# Fitting an antibody to a Spirosoma PIN domain

This site on a PIN domain-containing protein from Spirosoma posed a problem of mixed chemistry. Its largely helical surface interleaved hydrophobic side chains with acids and amides, so an antibody Fv had to cover greasy patches without stranding the polar groups beside them. All structures and outcomes here came from computation, not experiment.

Target: MNIFLDTSSLFKLYFQENGSTELEQLFESQSIEQIYLSGLATIEFRSIVWRKVRMNEITAQNATLLLDAFDNDCSVYTLVLTDDSLLKLSRQLLDKYGQRGLRSLDAIQLASAISIKHDVQLFKTADDLLNTFFIVESLPVSIG

Starting antibody: VH: QVQLQQPGAELVKPGASVKLSCKASGYSFTFYAIHWVKQRPGHGLEWIGEIGPEKDKVNYNEKIQKKATLTADKSSSTAFMQLSSLTSEDSAVYYCARTLLASVINVWGAGTTVTVSS VL: DILLTQSPAILSVSPGERVSFSCRASQSVDFQAHWYQQRTNGSPRLLIKYVDIKHSGIPSRFSGSGSGTDFTLSINSVESEDIANYYCQQNFTPERTFGSGTKLEIK

This is the structural model for those sequences.
Amino acid sequence: MNIFLDTSSLFKLYFQENGSTELEQLFESQSIEQIYLSGLATIEFRSIVWRKVRMNEITAQNATLLLDAFDNDCSVYTLVLTDDSLLKLSRQLLDKYGQRGLRSLDAIQLASAISIKHDVQLFKTADDLLNTFFIVESLPVSIG
Amino acid sequence: QVQLQQPGAELVKPGASVKLSCKASGYSFTFYAIHWVKQRPGHGLEWIGEIGPEKDKVNYNEKIQKKATLTADKSSSTAFMQLSSLTSEDSAVYYCARTLLASVINVWGAGTTVTVSS
Amino acid sequence: DILLTQSPAILSVSPGERVSFSCRASQSVDFQAHWYQQRTNGSPRLLIKYVDIKHSGIPSRFSGSGSGTDFTLSINSVESEDIANYYCQQNFTPERTFGSGTKLEIK
């Protein structure tokens, strides 16, 4: 099967936290053939890591090791291109869901997920609001 | 279920090379790194290196003399370690093991016993 | 490069006793320390990951604790099937390091 991970779910593969064990079990129980990420993930991953340094949850040395690990793994991920077409869809999603709390970074994540809807069988996020928009857009969020 | 299959034994002469295999089954090979671990009789575990099958990324233990060359064949889901210029000090059990990306090693092969003897 | 030192090298106990295995890292590995069991003529198997998380199928008598540089594996009531070598391991750095090992013997 092919899976989409937003950055909040992706990060659980690199840092033991709530949900990490469940994600590892998913990979053990399912044959995952491709992992799709938004191109935004390459920025958001770094933002999460440096936030954890500012919050004293990890050291700067640990941060460097995590970033290097992610960079080395990027060759096995399939990144959704953030082009003008994707940005146009993101604007439309903001108009559609802005009153419900959709913001710009999550709009790019949602647009990325929608653009590959037919190639992916499972869409995962740890953000409850984004998960709601996955459901409304008929993106599978659980194995059925 | 998830398995790493290794041949049980290899007998080789000093100065020769041997190519050890590790065939993966029961999971998608792409997102897992294969690690190789040496254990001499009566000794502990020594990490040799890892290979990521999708892009042939290799990382070796820099603290030991390099005897190993790691490769992989995605189409057969098989990782390989070639050991060169063998001496009696290379007689050991060689394990392959896997990780999901850079995570914890959670599946081990049964090991290949390499005996270097004239 | 991170050195993991295990002590003692050999633990000799009676069945039903509690035992503790010690692992000390030469520098902090945060919570990225793991424990493996290796029975005679067997391959290693994962017992405890990330300091204190039992791997699937591991008996409840096994537990882990610690942080930073000092880690402990405990068996609260040793059984004869627990005769094995025990290794700690770290994945804080890309070059993974195994501890020197502790052999558990049953009297």

H: and L: mark the antibody's heavy and light chains, each numbered sequentially; unprefixed residues belong to the target. Each variant was built on and compared with the current lead, initially the starting antibody.

## 1. H:S28R + H:K55Y + H:L101V

H:S28 hydrogen-bonded to the I32 backbone, H:K55 lay against S75, and H:L101 contacted L13 and D73. Predicted binding was much weaker. No reliable pose emerged, leaving the cause unresolved.

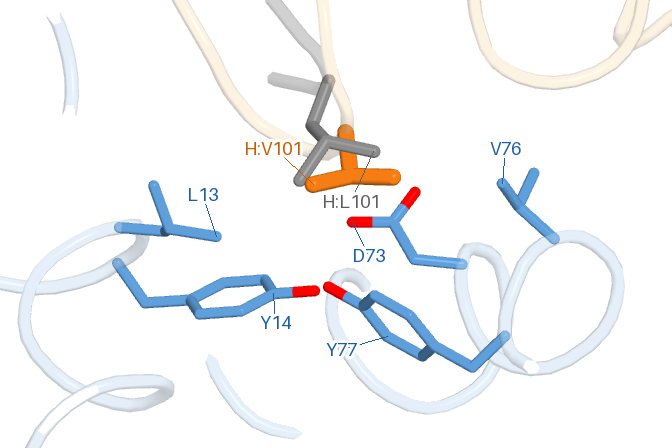
H:L101V near L13, D73 and Y77, with the old side chain gray, the new one orange and target residues blue. In every panel, a dashed line is a polar contact in that particular model; the text goes by what most predictions agree on, which may be fewer bonds.

## 2. H:E54V + H:K55N + L:T93S

H:E54 rested on V76 and H:K55 on S75, while L:T93 had no stable partner. Predicted binding held level, and the swaps were dropped. Valine still covered V76, asparagine hydrogen-bonded to S75, and serine stayed free. Neither heavy-chain charge appeared essential.

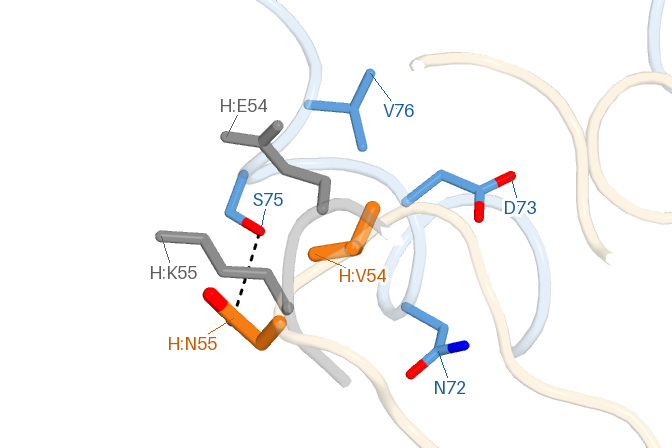
H:E54V + H:K55N near S75 and V76, with the old binder overlaid on the new pose.

## 3. H:L101Y + L:Y50T + L:F92G

H:L101 touched L13 and D73, L:Y50 leaned on Q16, and L:F92 covered N62 and L65. The variant had far weaker predicted binding and no trustworthy pose. Removing two rings may have cost too much contact surface, though the added tyrosine could also have contributed.

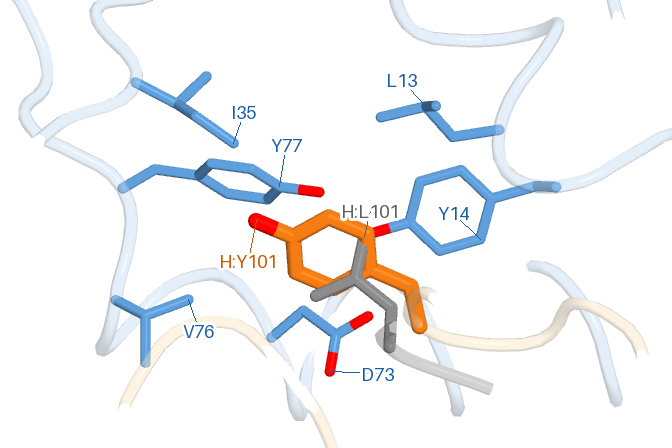
H:L101Y among L13, I35, D73 and Y77.

## 4. H:S28R + L:F92Y + L:P94R

H:S28 bonded to the I32 backbone, L:F92 lay over N62 and L65, and L:P94 grazed L65. Predicted binding weakened. H:R28 formed a salt bridge with E33, L:R94 formed one with D68, and L:Y92 hydrogen-bonded to T59 but left L65. Hydrogen bonds from H:Y32 to F27 and L:D30 to N62 disappeared. Surface salt bridges compete with water and may not have repaid those losses.

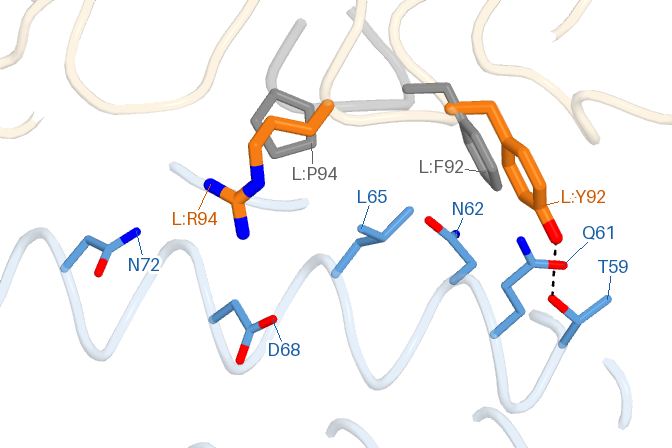
L:F92Y + L:P94R near T59, N62, L65 and D68.

## 5. L:F92I

The ring of L:F92, in CDR-L3, sat against N62 and L65. With this single swap, predicted binding grew stronger, and the variant became the current lead. Isoleucine kept the N62 contact, and the L:S28 backbone gained a hydrogen bond to that residue. A smaller hydrophobic side chain probably let the neighboring loop settle against the helix.

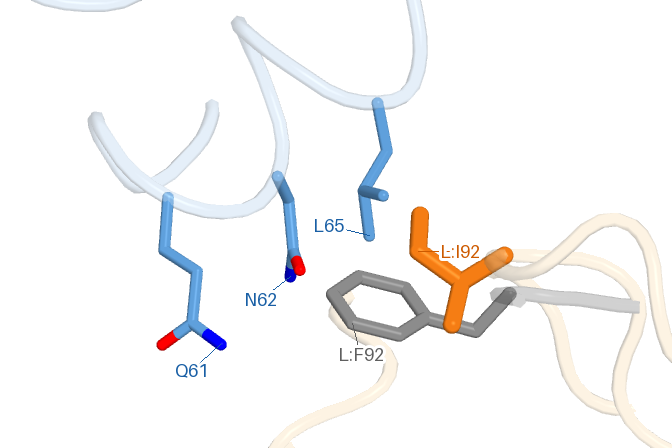
L:F92I beside Q61, N62 and L65.

## 6. H:L100Q + L:D30H + L:K49Q

H:L100 met F27, L:D30 touched I58 and hydrogen-bonded to N62, and framework residue L:K49 paired with E24. Predicted binding became far weaker, and no dependable pose was found. A hydrophobic contact, a hydrogen bond and a salt bridge had been disturbed together, so none could be singled out.

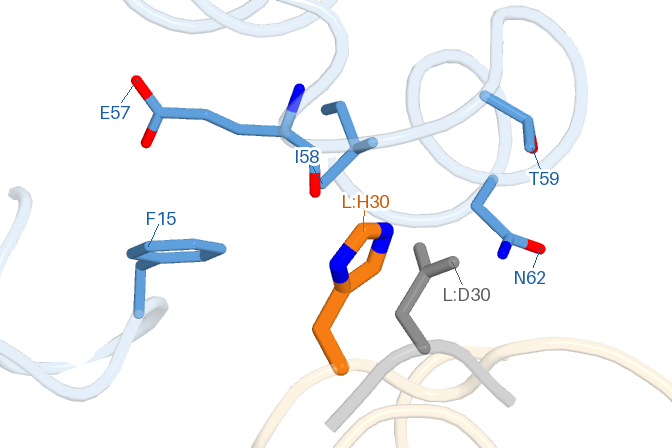
L:D30H near I58, T59 and N62.

## 7. H:F31E + H:Y32P + L:D30S

H:F31 spanned I32 through I35 and reached V76, H:Y32 bonded to the F27 backbone, and L:D30 engaged I58 and N62. The result was much weaker predicted binding, with the pose uncertain. Glutamate would plausibly have been uncomfortable among hydrophobic residues and beside E33, while proline could have distorted CDR-H1.

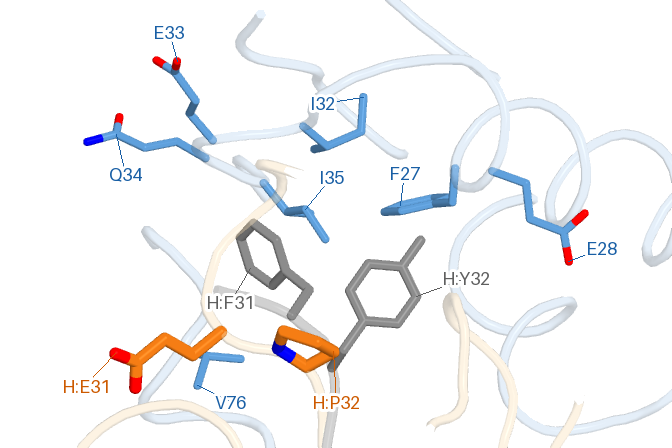
H:F31E + H:Y32P near F27, I32, I35 and V76, with the variant overlaid on the earlier design's pose.

## 8. H:E54K + H:A102S + L:F31R

H:E54 contacted V76 and hydrogen-bonded to S75, H:A102 had no lasting contact, and L:F31 brushed E57. Predicted binding strengthened, and all three swaps entered the current lead. H:K54 bonded to the S75 backbone while still covering V76, H:S102 hydrogen-bonded to D73, and L:R31 found no steady partner. New donors and added positive charge may have suited this acidic surface, although no swap was isolated.

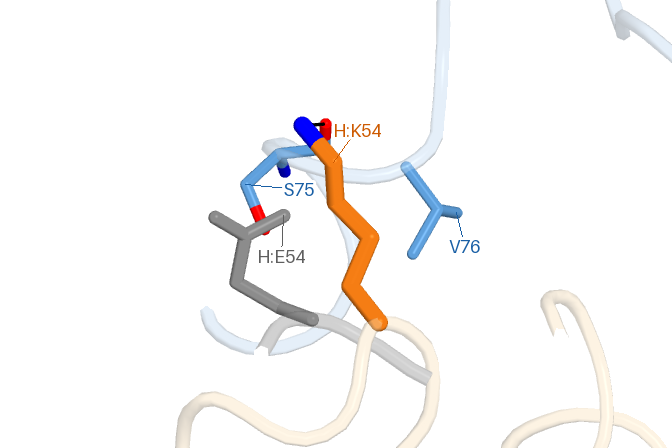
H:E54K beside S75 and V76.

## 9. H:S103T + L:Q32F + L:P94W

H:S103 only skimmed L13, L:Q32 only skimmed Y14, and L:P94 had no persistent contact. The combination gave stronger predicted binding and became the current lead. L:F32 nestled against F15, I58 and L66, whereas H:T103 still just grazed L13 and L:W94 stayed unengaged. Elsewhere, H:L101 moved from L13 to Y77, and H:K54 shifted its backbone bond to V76. Filling the hydrophobic patch was the likeliest explanation, though L:Q32F was never tested alone.

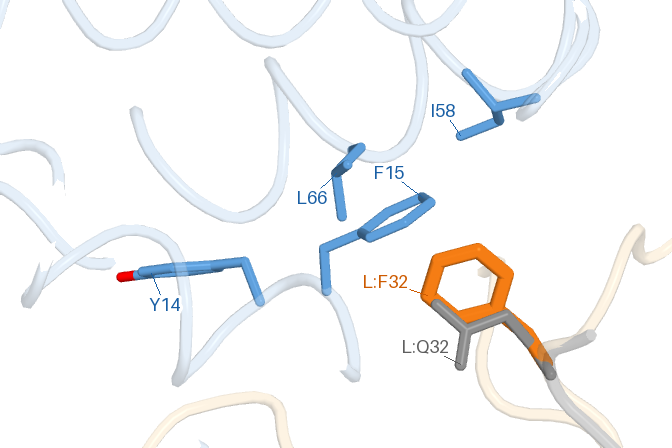
L:Q32F among F15, I58 and L66.

## 10. H:Y32T + L:Y50R + L:I92W

H:Y32 bonded to the F27 backbone, L:Y50 rested on Q16, and L:I92 by now touched both N62 and L65. Predicted binding was far weaker. The pose shifted, H:T32 lost contact, and L:R50 hardly reached Y14 and Q16. L:W92 added Q61, but the bond between L:S28 and N62 vanished. Losing two tyrosines while enlarging L:92 probably unseated the antibody.

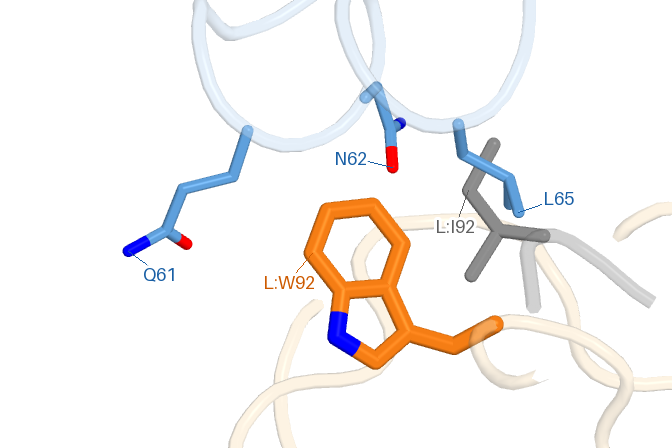
L:I92W against Q61, N62 and L65.

## 11. H:S28R + H:L100V + L:Y50W

H:S28 touched S31 and bonded to the I32 backbone, H:L100 contacted E24 and F27, and L:Y50 lay on Q16. These swaps left predicted binding weaker. H:R28 engaged S31 through E33, and L:W50 added a hydrogen bond to E24. However, H:V100 retained only F27, and the salt bridge from H:R98 to E28 was lost. The new bonds seemingly came at the expense of CDR-H3's fit.

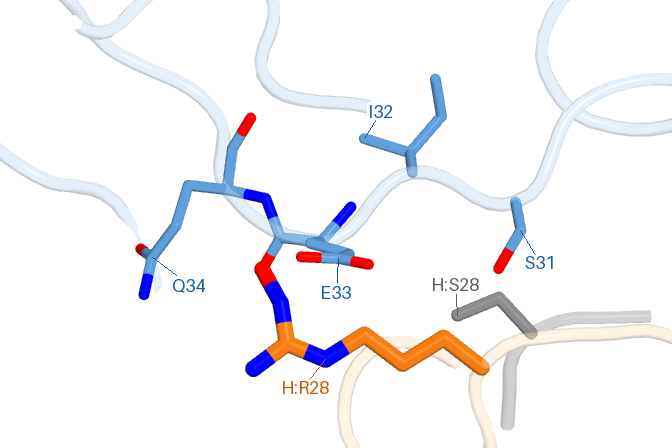
H:S28R alongside S31, I32 and E33.

## 12. H:S28A + H:L101T + L:F32Y

H:S28 engaged S31 and I32, H:L101 lay against D73 and Y77, and L:F32 covered F15, I58 and L66. A much weaker predicted interaction followed. Alanine touched E33 but lacked serine's hydrogen bond, and threonine lost contact. L:Y32 bonded to the Y14 backbone and kept L66, but left F15 and I58. Its hydroxyl may have drawn the ring off the patch, one of several plausible costs.

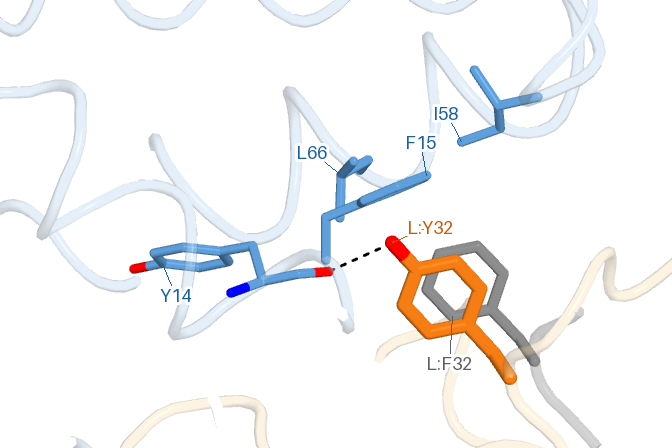
L:F32Y near Y14, F15, I58 and L66.

## 13. H:F31L + H:G52I + H:P53T

H:F31 covered I32 through I35 and V76, H:G52 had no regular partner, and H:P53 grazed V76. Predicted binding was essentially unchanged, so the current lead stayed. Leucine contacted F27, I32 and I35, isoleucine only brushed N72, S75 and V76, and threonine made no steady contact. Hydrophobic character at H:31 seemed to matter more than the ring.

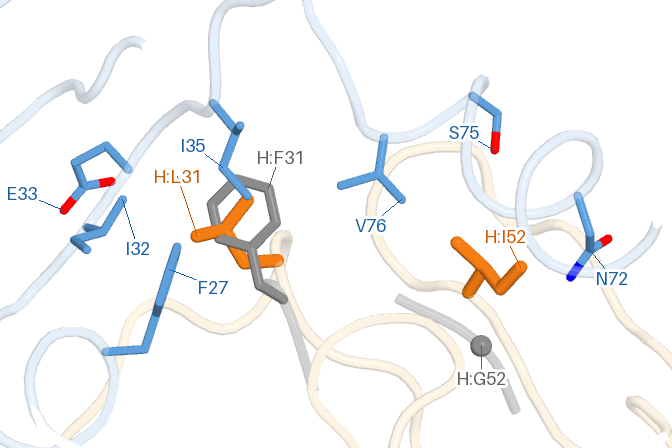
H:F31L + H:G52I near F27, I32, I35 and V76.

## 14. H:Y32F

The hydroxyl of H:Y32 bonded to the F27 backbone. Removing it made little difference to predicted binding, and the swap was not kept. Phenylalanine settled against F27 and E28, suggesting that ring contact could substitute for the hydrogen bond.

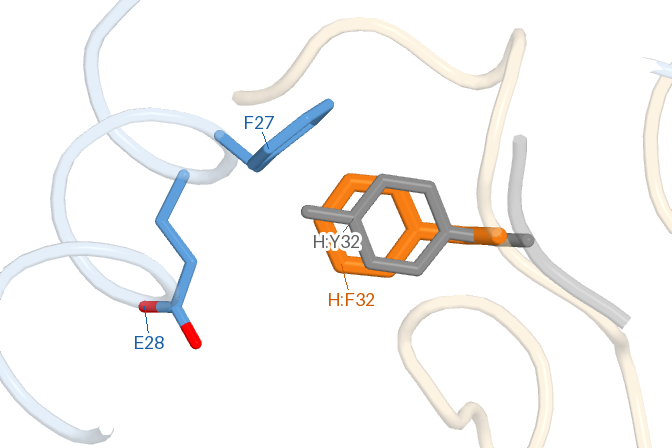
H:Y32F beside F27 and E28.

## 15. H:D56K + H:L101F + L:S28Q

H:D56 grazed S75, H:L101 contacted D73 and Y77, and the L:S28 backbone bonded to N62. Predicted binding stayed about the same, and the current lead was retained. H:F101 additionally reached L13, I35 and V76, L:Q28 kept the backbone bond and touched T59, and H:K56 remained marginal. Lost hydrogen bonds from H:S102 to D73 and H:N106 to E28 may have offset the extra contact.

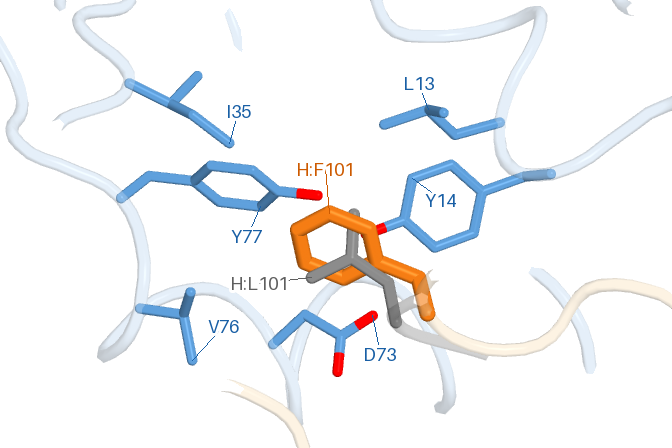
H:L101F among L13, I35, D73, V76 and Y77.

## The final design

Variant 9 was the best overall, with a confidently modelled interface and far stronger predicted binding than the start. It carried H:E54K + H:A102S + H:S103T + L:F31R + L:Q32F + L:F92I + L:P94W.

Final antibody: VH: QVQLQQPGAELVKPGASVKLSCKASGYSFTFYAIHWVKQRPGHGLEWIGEIGPKKDKVNYNEKIQKKATLTADKSSSTAFMQLSSLTSEDSAVYYCARTLLSTVINVWGAGTTVTVSS VL: DILLTQSPAILSVSPGERVSFSCRASQSVDRFAHWYQQRTNGSPRLLIKYVDIKHSGIPSRFSGSGSGTDFTLSINSVESEDIANYYCQQNITWERTFGSGTKLEIK

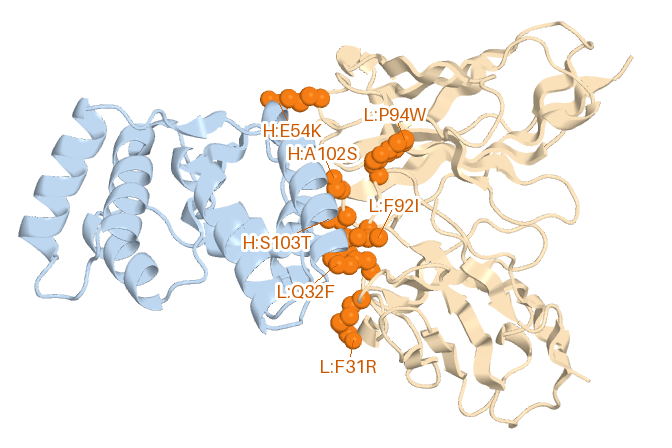
The final complex, with the target pale blue, the binder pale orange and side chains changed from the start as orange spheres.

## What this target wanted

The predictions favored hydrophobic side chains at the main contacts: phenylalanine at L:32 against F15, I58 and L66, isoleucine at L:92 by N62 and L65, and leucine at H:100 on F27. Leucine or phenylalanine served at H:31, near I32 and I35, and at H:101, near Y77. An aromatic ring suited H:32, and tyrosine at L:50 covered Q16.

Around these, the preferred design placed polar partners: H:S28 at the I32 backbone, H:K54 at the V76 backbone, H:S102 at D73, L:D30 at T59 and N62, L:K49 at E24, and H:R98 and H:N106 at E28.

The predictions disfavored variants with arginine at H:28, tyrosine or tryptophan at L:92, or shorter or more polar residues at H:100 and H:101, although these always came with other swaps. Extra salt bridges were no advantage when established contacts were lost along with their arrival.